# Reading a nanobody interface on ferredoxin

The nanobody covers a patch of ferredoxin where cysteine-containing loops meet short stretches of helix. Much of this surface is nonpolar, with polar and acidic residues alongside.

Target sequence: MPKYVIEQVRDECIGCGVCAGLCPDNWEMAEDGKSNLLNAELDDLGCNMEAAQSCPVNCIHIYEVTDGERKQLI

Starting nanobody: EVQLVESGGGLVQPGRSLTLSCAASGFTSSIFGIGWYRQAPGKQRELVAAIVRSRTADADSVKGRFTISRDNAKNSIYLQMNSLRPEDTALYYCAALVRDLGRIDEYWGQGTQVTVSS

This is the structural model for those sequences.
Amino acid sequence: MPKYVIEQVRDECIGCGVCAGLCPDNWEMAEDGKSNLLNAELDDLGCNMEAAQSCPVNCIHIYEVTDGERKQLI
Amino acid sequence: EVQLVESGGGLVQPGRSLTLSCAASGFTSSIFGIGWYRQAPGKQRELVAAIVRSRTADADSVKGRFTISRDNAKNSIYLQMNSLRPEDTALYYCAALVRDLGRIDEYWGQGTQVTVSS
């Protein structure tokens, strides 16, 4: 089971490109001008917390999974 | 009231350098992010480089060639563009994001043209 789950509220994304610039390993810009999340389930957040913290519209949410329960980190 | 004014664009040969400047004025709230975007004819506007809080984000296509910097005393940001290529030809915009009262306000400059051609 993954330690972290990332959810993107894509309808809220304004296409600023910051998440892809900060975290290119897991975020890329799509043809519709919004970002794509490449892997939503991780054991190591890497750059994803920085990407979420830097999203101007706060459309990136991260949950920690412990014993089958999800705790929202951002 | 709020203004972003770009300067420094021009026509240059491949392999040369340019420095773009963006002067920001009239902001009453802290800027969440400020940076450079570019748009070539017929293409989507794309992030080039930005400073968001204390972090720098830049596009893969310009990594190692372009450097964003900020002078808080002058309320200005700069884009140093080295090793320019024809593919860098675009209208370059300065943009700022301000988070205020739960809203995001976007501010854009008029753009400065960079043309890289033999």

Nothing here is measured in a laboratory: the structures are predicted, and each effect is judged from the computed interface. Numbering runs sequentially along each chain, with no antibody scheme. Each variant adds a mutation to the parent, meaning the best design so far.

## The CDRs along target Glu50 to Asn58

Q: F32H replaces binder Phe32 in CDR1, which rests against target Ser54, Cys55 and Pro56. Which is predicted to bind more strongly, variant or parent?

A: The parent is, and it is kept. The histidine variant has no reliable placement on the target. Histidine is smaller and more polar, so it probably covers this patch less well.

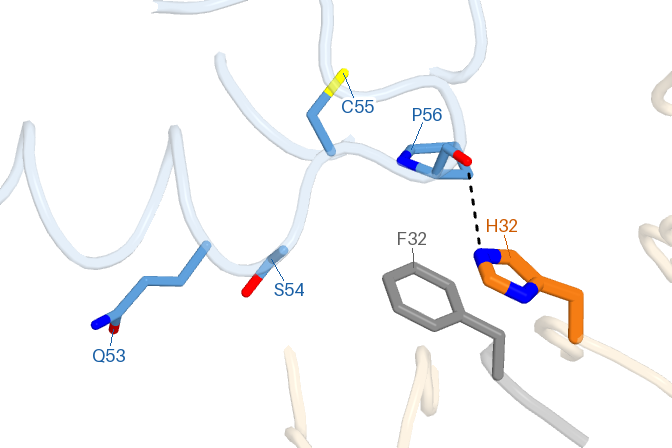
F32H, with the old side chain in gray, the new one in orange, and target Gln53, Ser54, Cys55 and Pro56 in blue. Each close-up shows one of several predicted models, with close polar atoms joined by dashes; the description keeps to bonds found in a majority of the models.

Q: R55E reverses the charge of binder Arg55 in CDR2, which lies against target Glu50 and forms a salt bridge with it. Does the variant hold on more tightly?

A: Seemingly not; its predicted grip loosens, and the parent stays. No trustworthy bound arrangement emerges. Repulsion between the new carboxylate and target Glu50 is a plausible cause.

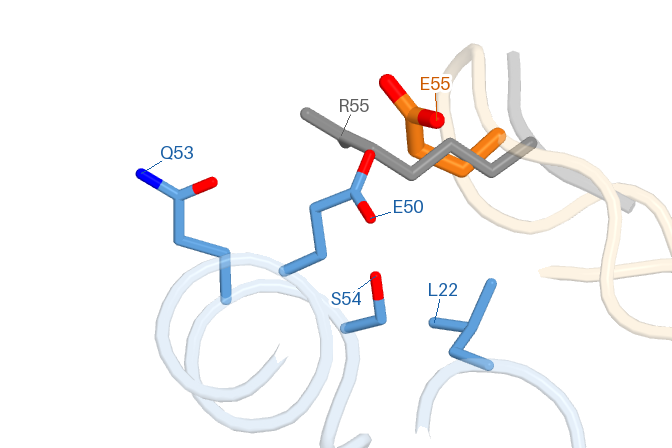
R55E beside target Leu22, Glu50, Gln53 and Ser54.

Q: R99F replaces binder Arg99 in CDR3, which leans on target Pro56 and hydrogen-bonds to Asn58 and the backbone of Cys55 and Pro56. Can this be regarded as beneficial?

A: No, it is predicted to be detrimental, so arginine remains. The variant's position on the target is uncertain. A phenyl ring cannot donate arginine's hydrogen bonds, which may account for the loss.

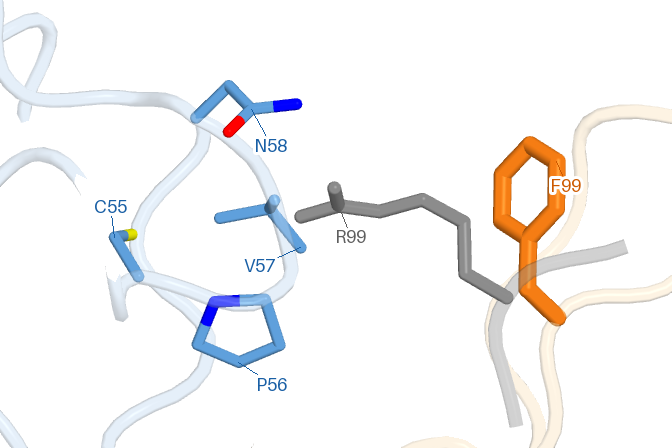
R99F beside target Cys55, Pro56, Val57 and Asn58.

Q: F32T puts threonine where binder Phe32 meets target Ser54, Cys55 and Pro56. What does this do to affinity?

A: It lowers the predicted affinity and is set aside. The complex cannot be modelled with confidence. Threonine is short and partly polar, and likely cannot span the surface that the ring covers.

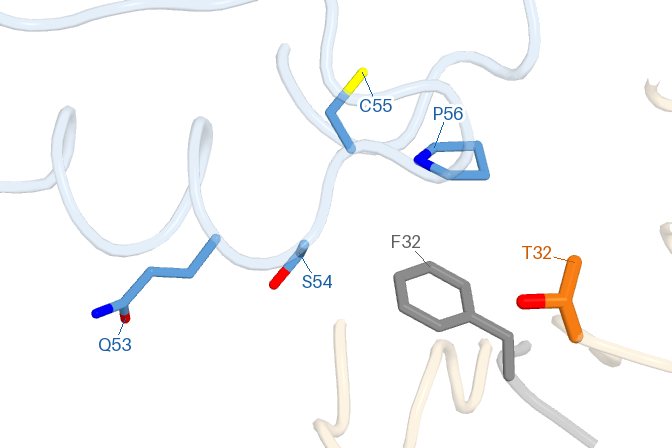
F32T near target Gln53, Ser54, Cys55 and Pro56.

Q: I104V removes a carbon from binder Ile104 in CDR3, which sits against target Pro56 and Val57. Does binding rise?

A: Yes, predicted binding rises, and I104V joins the parent. Valine touches the same target residues, so the contacts alone do not explain the gain. Perhaps the shorter branched side chain fits more comfortably while staying nonpolar.

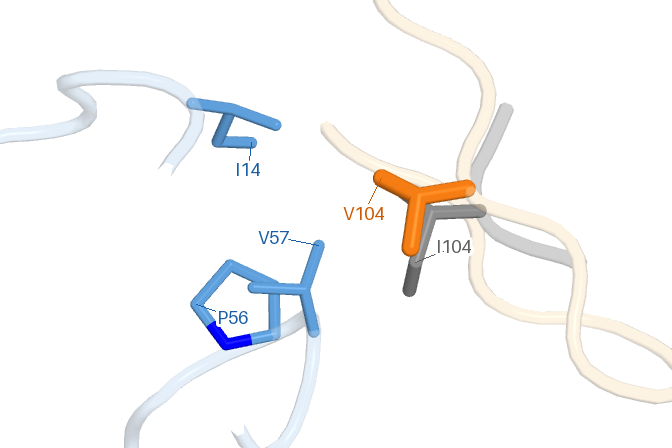
I104V beside target Ile14, Pro56 and Val57.

Q: F32M exchanges the ring of binder Phe32, lying on target Ser54, Cys55 and Pro56, for a flexible chain. How is binding affected?

A: Negatively, by prediction, so Phe32 stays. The variant's binding position is unresolved. Since nonpolar methionine falls short along with histidine and threonine, the site seems to favor a side chain that is both flat and hydrophobic.

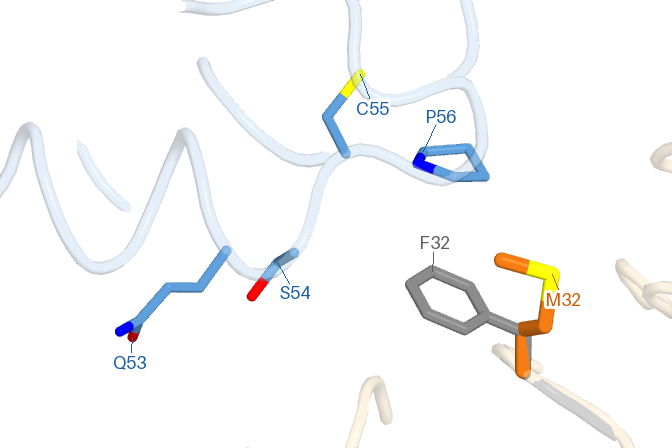
F32M laid onto the parent's pose, with target Gln53, Ser54, Cys55 and Pro56.

## The nonpolar surface around target Val18 and Pro56

Q: V52W enlarges binder Val52 in CDR2, which contacts target Val18 and Ser54. Ranked against the parent, does the variant bind more or less strongly?

A: The parent is predicted to bind far more strongly and is retained. No dependable complex is found for the variant. The indole is probably too bulky for a space that valine fills between helical residues.

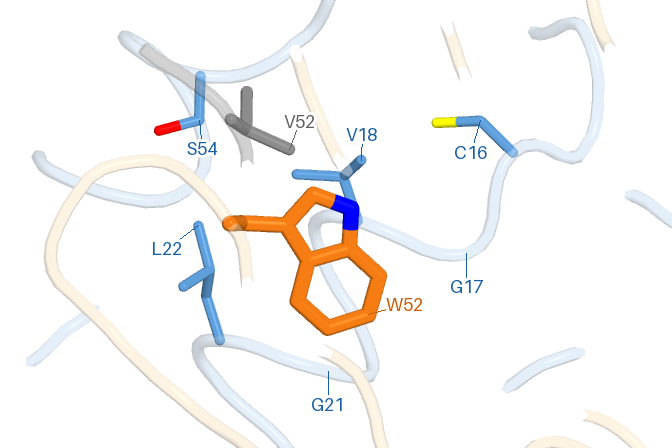
V52W among target Cys16, Gly17, Val18, Gly21, Leu22 and Ser54.

Q: G33I adds a side chain at binder Gly33 in CDR1, which has no consistent contact with the target. Does this variant hold on more tightly?

A: Seemingly yes, as modelled, and G33I is carried forward. Binder Ile33 nestles against target Val18 and Pro56. Elsewhere, binder Leu47 reaches target Val18, while binder Gln44 and Lys63 hydrogen-bond to the target backbone at Gly33 and Gly21, respectively. Isoleucine likely fills a gap and buries nonpolar surface.

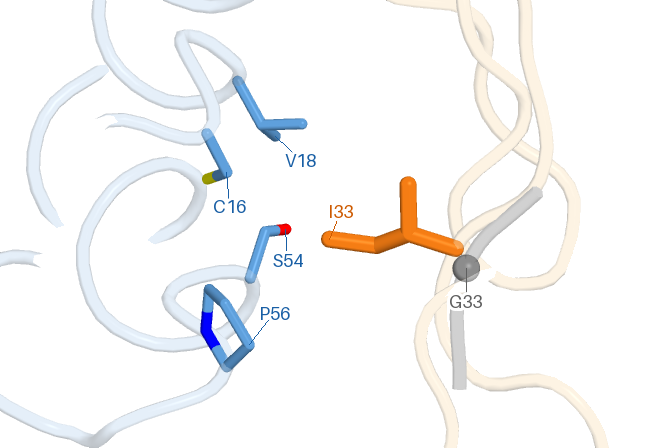
G33I beside target Cys16, Val18, Ser54 and Pro56.

Q: V104Y places a phenol ring where binder Val104 touches target Pro56 and Val57. Is that beneficial for engaging the target?

A: No, the computed effect is detrimental, and valine stays. Tyrosine contacts target Ile14 and Val57 but leaves Pro56, and the nanobody shifts. Binder Val52 and Arg53 now reach target Pro56, and binder Ala59 meets target Gly21. However, binder Phe32, Ile33 and Gln44 lose their packing against target Ser54, Val18 and Glu31, respectively. The ring seems to fit only by disturbing the wider interface.

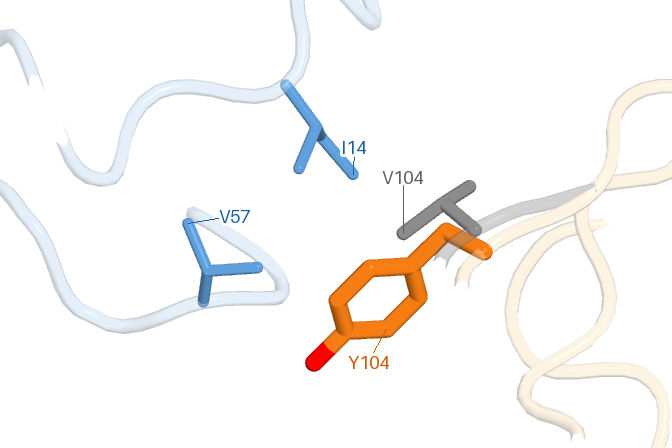
V104Y with the parent laid onto the new pose, beside target Ile14 and Val57.

Q: V104T swaps a methyl for a hydroxyl on binder Val104, next to target Pro56 and Val57. What happens to affinity?

A: Predicted affinity drops, so the parent stands. Threonine still touches target Val57 but trades packing against Pro56 for a hydrogen bond to its backbone. Binder Gln44 and Lys63 lose their bonds to target Gly33 and Gly21. With size nearly unchanged, the result suggests that nonpolar contact is worth more here than a hydrogen bond.

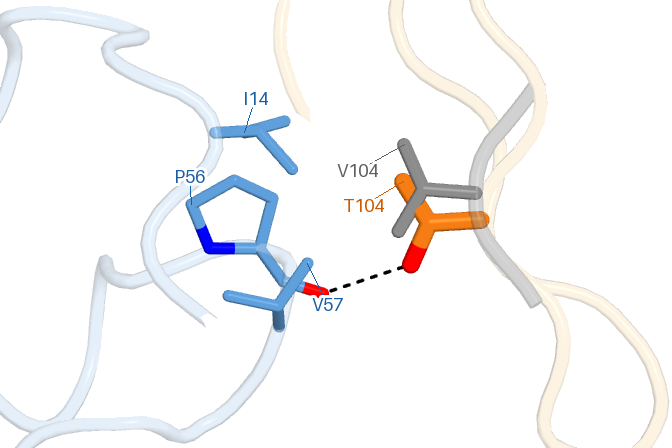
V104T beside target Ile14, Pro56 and Val57.

Q: V104F puts a wholly nonpolar ring in place of binder Val104, which contacts target Pro56 and Val57. Does binding rise?

A: No, predicted binding falls sharply, and valine is kept. Phenylalanine touches only target Ile14, and the nanobody moves. Binder Ala59 and Asp60 gain contact with target Gly21, but binder Phe32, Ile33 and Tyr37 lose their packing against target Ser54, Val18 and Cys16, respectively. Taken together, the variants suggest that position 104 needs to be compact as well as nonpolar.

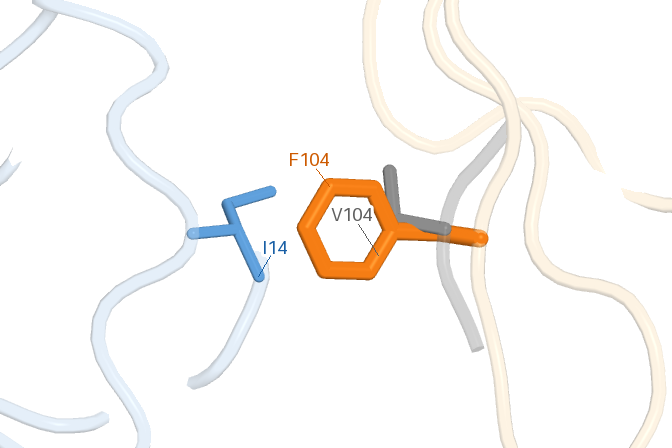
V104F with the parent laid onto the new pose, beside target Ile14.

## The stretch from target Ile14 to Leu22

Q: D58W replaces binder Asp58 in CDR2, which only grazes target Gly21. How does binding respond?

A: Positively, in the prediction, and D58W enters the parent. Binder Trp58 forms a hydrogen bond with target Gly21, main chain to main chain. The contacts that binder Gln44, Leu47 and Lys63 gained with G33I disappear. The new bond does not involve the indole, so the contacts leave the preference for tryptophan unexplained. Removing a negative charge near an acidic target may help.

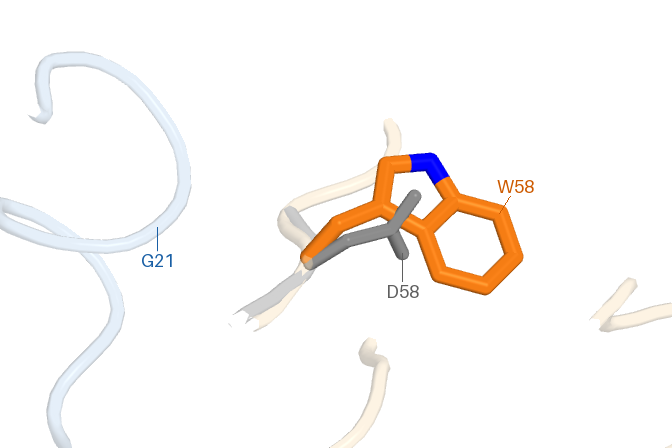
D58W beside target Gly21.

Q: L97F makes binder Leu97, a CDR3 residue lying against target Pro56, aromatic. Which binds more strongly, parent or variant?

A: The variant appears stronger as modelled and becomes the parent. Binder Phe97 settles against target Ile14 and Cys16 instead of Pro56. Binder Ile33 also reaches target Cys16, and binder Arg53 gains a hydrogen bond to target Ser54. The ring probably extends the buried nonpolar area while other binder residues keep the proline covered.

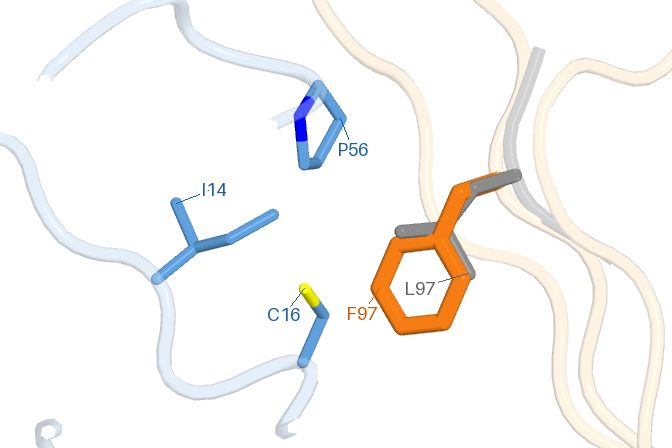
L97F beside target Ile14, Cys16 and Pro56.

Q: T56S removes a methyl from binder Thr56 in CDR2, which just brushes target Leu22. Does the variant grip more tightly?

A: Seemingly not; its modelled hold weakens, and threonine remains. Serine makes the same marginal contact. Binder Leu47 regains target Val18, but binder Arg53 loses its hydrogen bonds to target Gln53 and Ser54 and its packing against Gln53. Threonine's branch may help by steadying the loop.

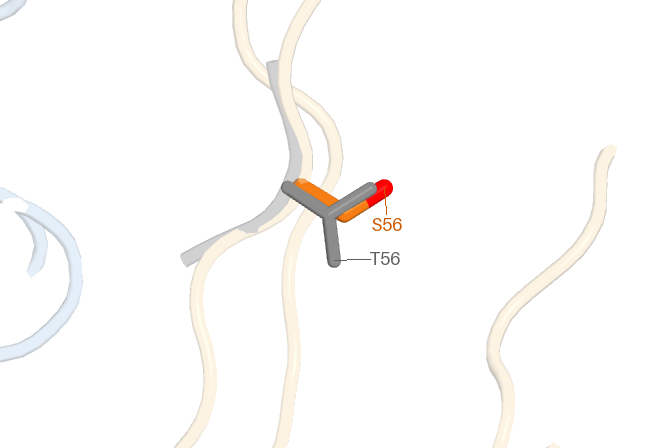
T56S, with no target residue near enough to be drawn.

## CDR2 and CDR3 across the target's helices and loops

Q: R55T shortens and neutralizes binder Arg55, which lies against target Glu50 in a salt bridge. Can it be counted as beneficial?

A: No, it is predicted to be about inconsequential, and the parent is unchanged. Threonine only skims target Leu22 and Glu50, and binder Arg53 loses its hydrogen bond to target Gln53. The salt bridge thus seems dispensable here. R55E, although made in an earlier parent, more likely suffers from the added negative charge.

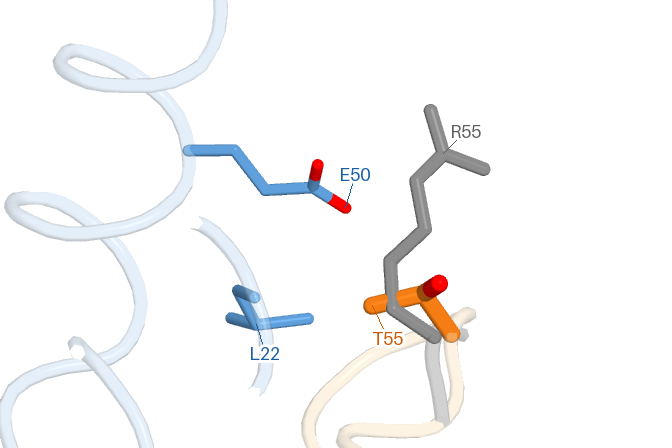
R55T near target Leu22 and Glu50.

Q: R99S shortens binder Arg99, which rests on target Pro56 and hydrogen-bonds to its backbone and to target Asn58. What does that do to affinity?

A: It lowers the computed affinity, so Arg99 stays. Serine keeps the backbone bond but neither the packing nor the bond to target Asn58. Binder Arg53 also loses contacts with target Gln53 and Ser54, though binder Phe32 and Arg55 gain others. Read alongside R99F, this suggests that the position needs both reach and hydrogen-bond donors.

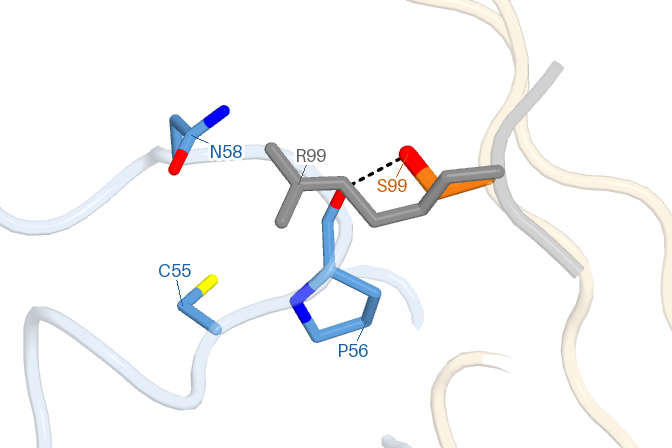
R99S beside target Cys55, Pro56 and Asn58.

Q: E106L makes binder Glu106, a CDR3 residue in glancing contact with target Ile14, nonpolar. Does binding go up?

A: No, it is predicted to fall, and glutamate is kept. Leucine makes no lasting contact with the target. The contacts offer little explanation, though a hydrophobic side chain left exposed would gain nothing from burial.

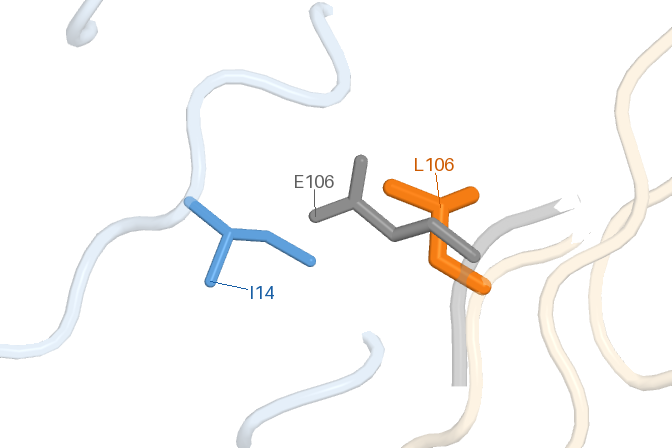
E106L near target Ile14.

Q: A57G removes the methyl of binder Ala57 in CDR2, which tucks against target Val18, Gly21 and Leu22. How is binding affected?

A: Very negatively, according to the prediction, and alanine stays. Glycine has no stable contact with the target. Binder Ile33 loses target Cys16, and binder Arg53 exchanges its packing and hydrogen bond at target Gln53 for a bond to that residue's backbone. New contacts from binder Phe32 and Leu47 do not compensate. The methyl probably fills a small hollow on the helix, and glycine may also loosen the binder's backbone.

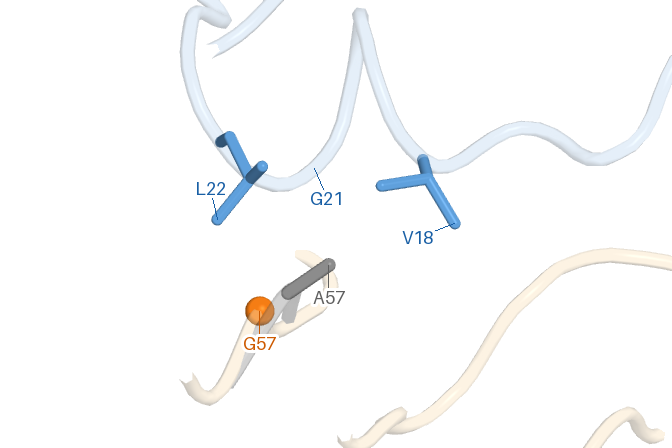
A57G beside target Val18, Gly21 and Leu22.

## The whole interface

The best design carries G33I, D58W, L97F and I104V. It is predicted to bind far better than the starting nanobody, and its interface is modelled with confidence.

Final nanobody: EVQLVESGGGLVQPGRSLTLSCAASGFTSSIFIIGWYRQAPGKQRELVAAIVRSRTAWADSVKGRFTISRDNAKNSIYLQMNSLRPEDTALYYCAAFVRDLGRVDEYWGQGTQVTVSS

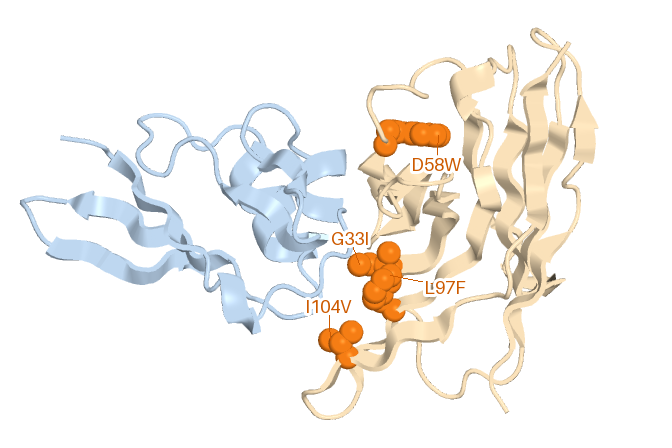
The final complex, with ferredoxin in pale blue, the nanobody in pale orange and the side chains that differ from the start as orange spheres.

The predictions favor closely fitted nonpolar cover over target Ile14, Cys16, Val18, Pro56 and Val57. On the binder, that means phenyl rings at 32 and 97, isoleucine at 33, compact valines at 52 and 104, and alanine's methyl at 57. Binder Tyr37, Gln44 and Leu47 add framework contacts, although no variant tests them.

Around this core, the predictions favor a long hydrogen-bond donor at binder position 99, reaching target Asn58 and the Pro56 backbone. They also prefer binder Trp58, Glu106 and Thr56, whose effects may be indirect. Binder position 55 accepts arginine or threonine.

The binder changes they most disfavor are large rings at 52 or 104 and loss of the methyl at 57. They also argue against a hydroxyl at 104, any of the tested substitutes for Phe32 or Arg99, and a negative charge facing target Glu50.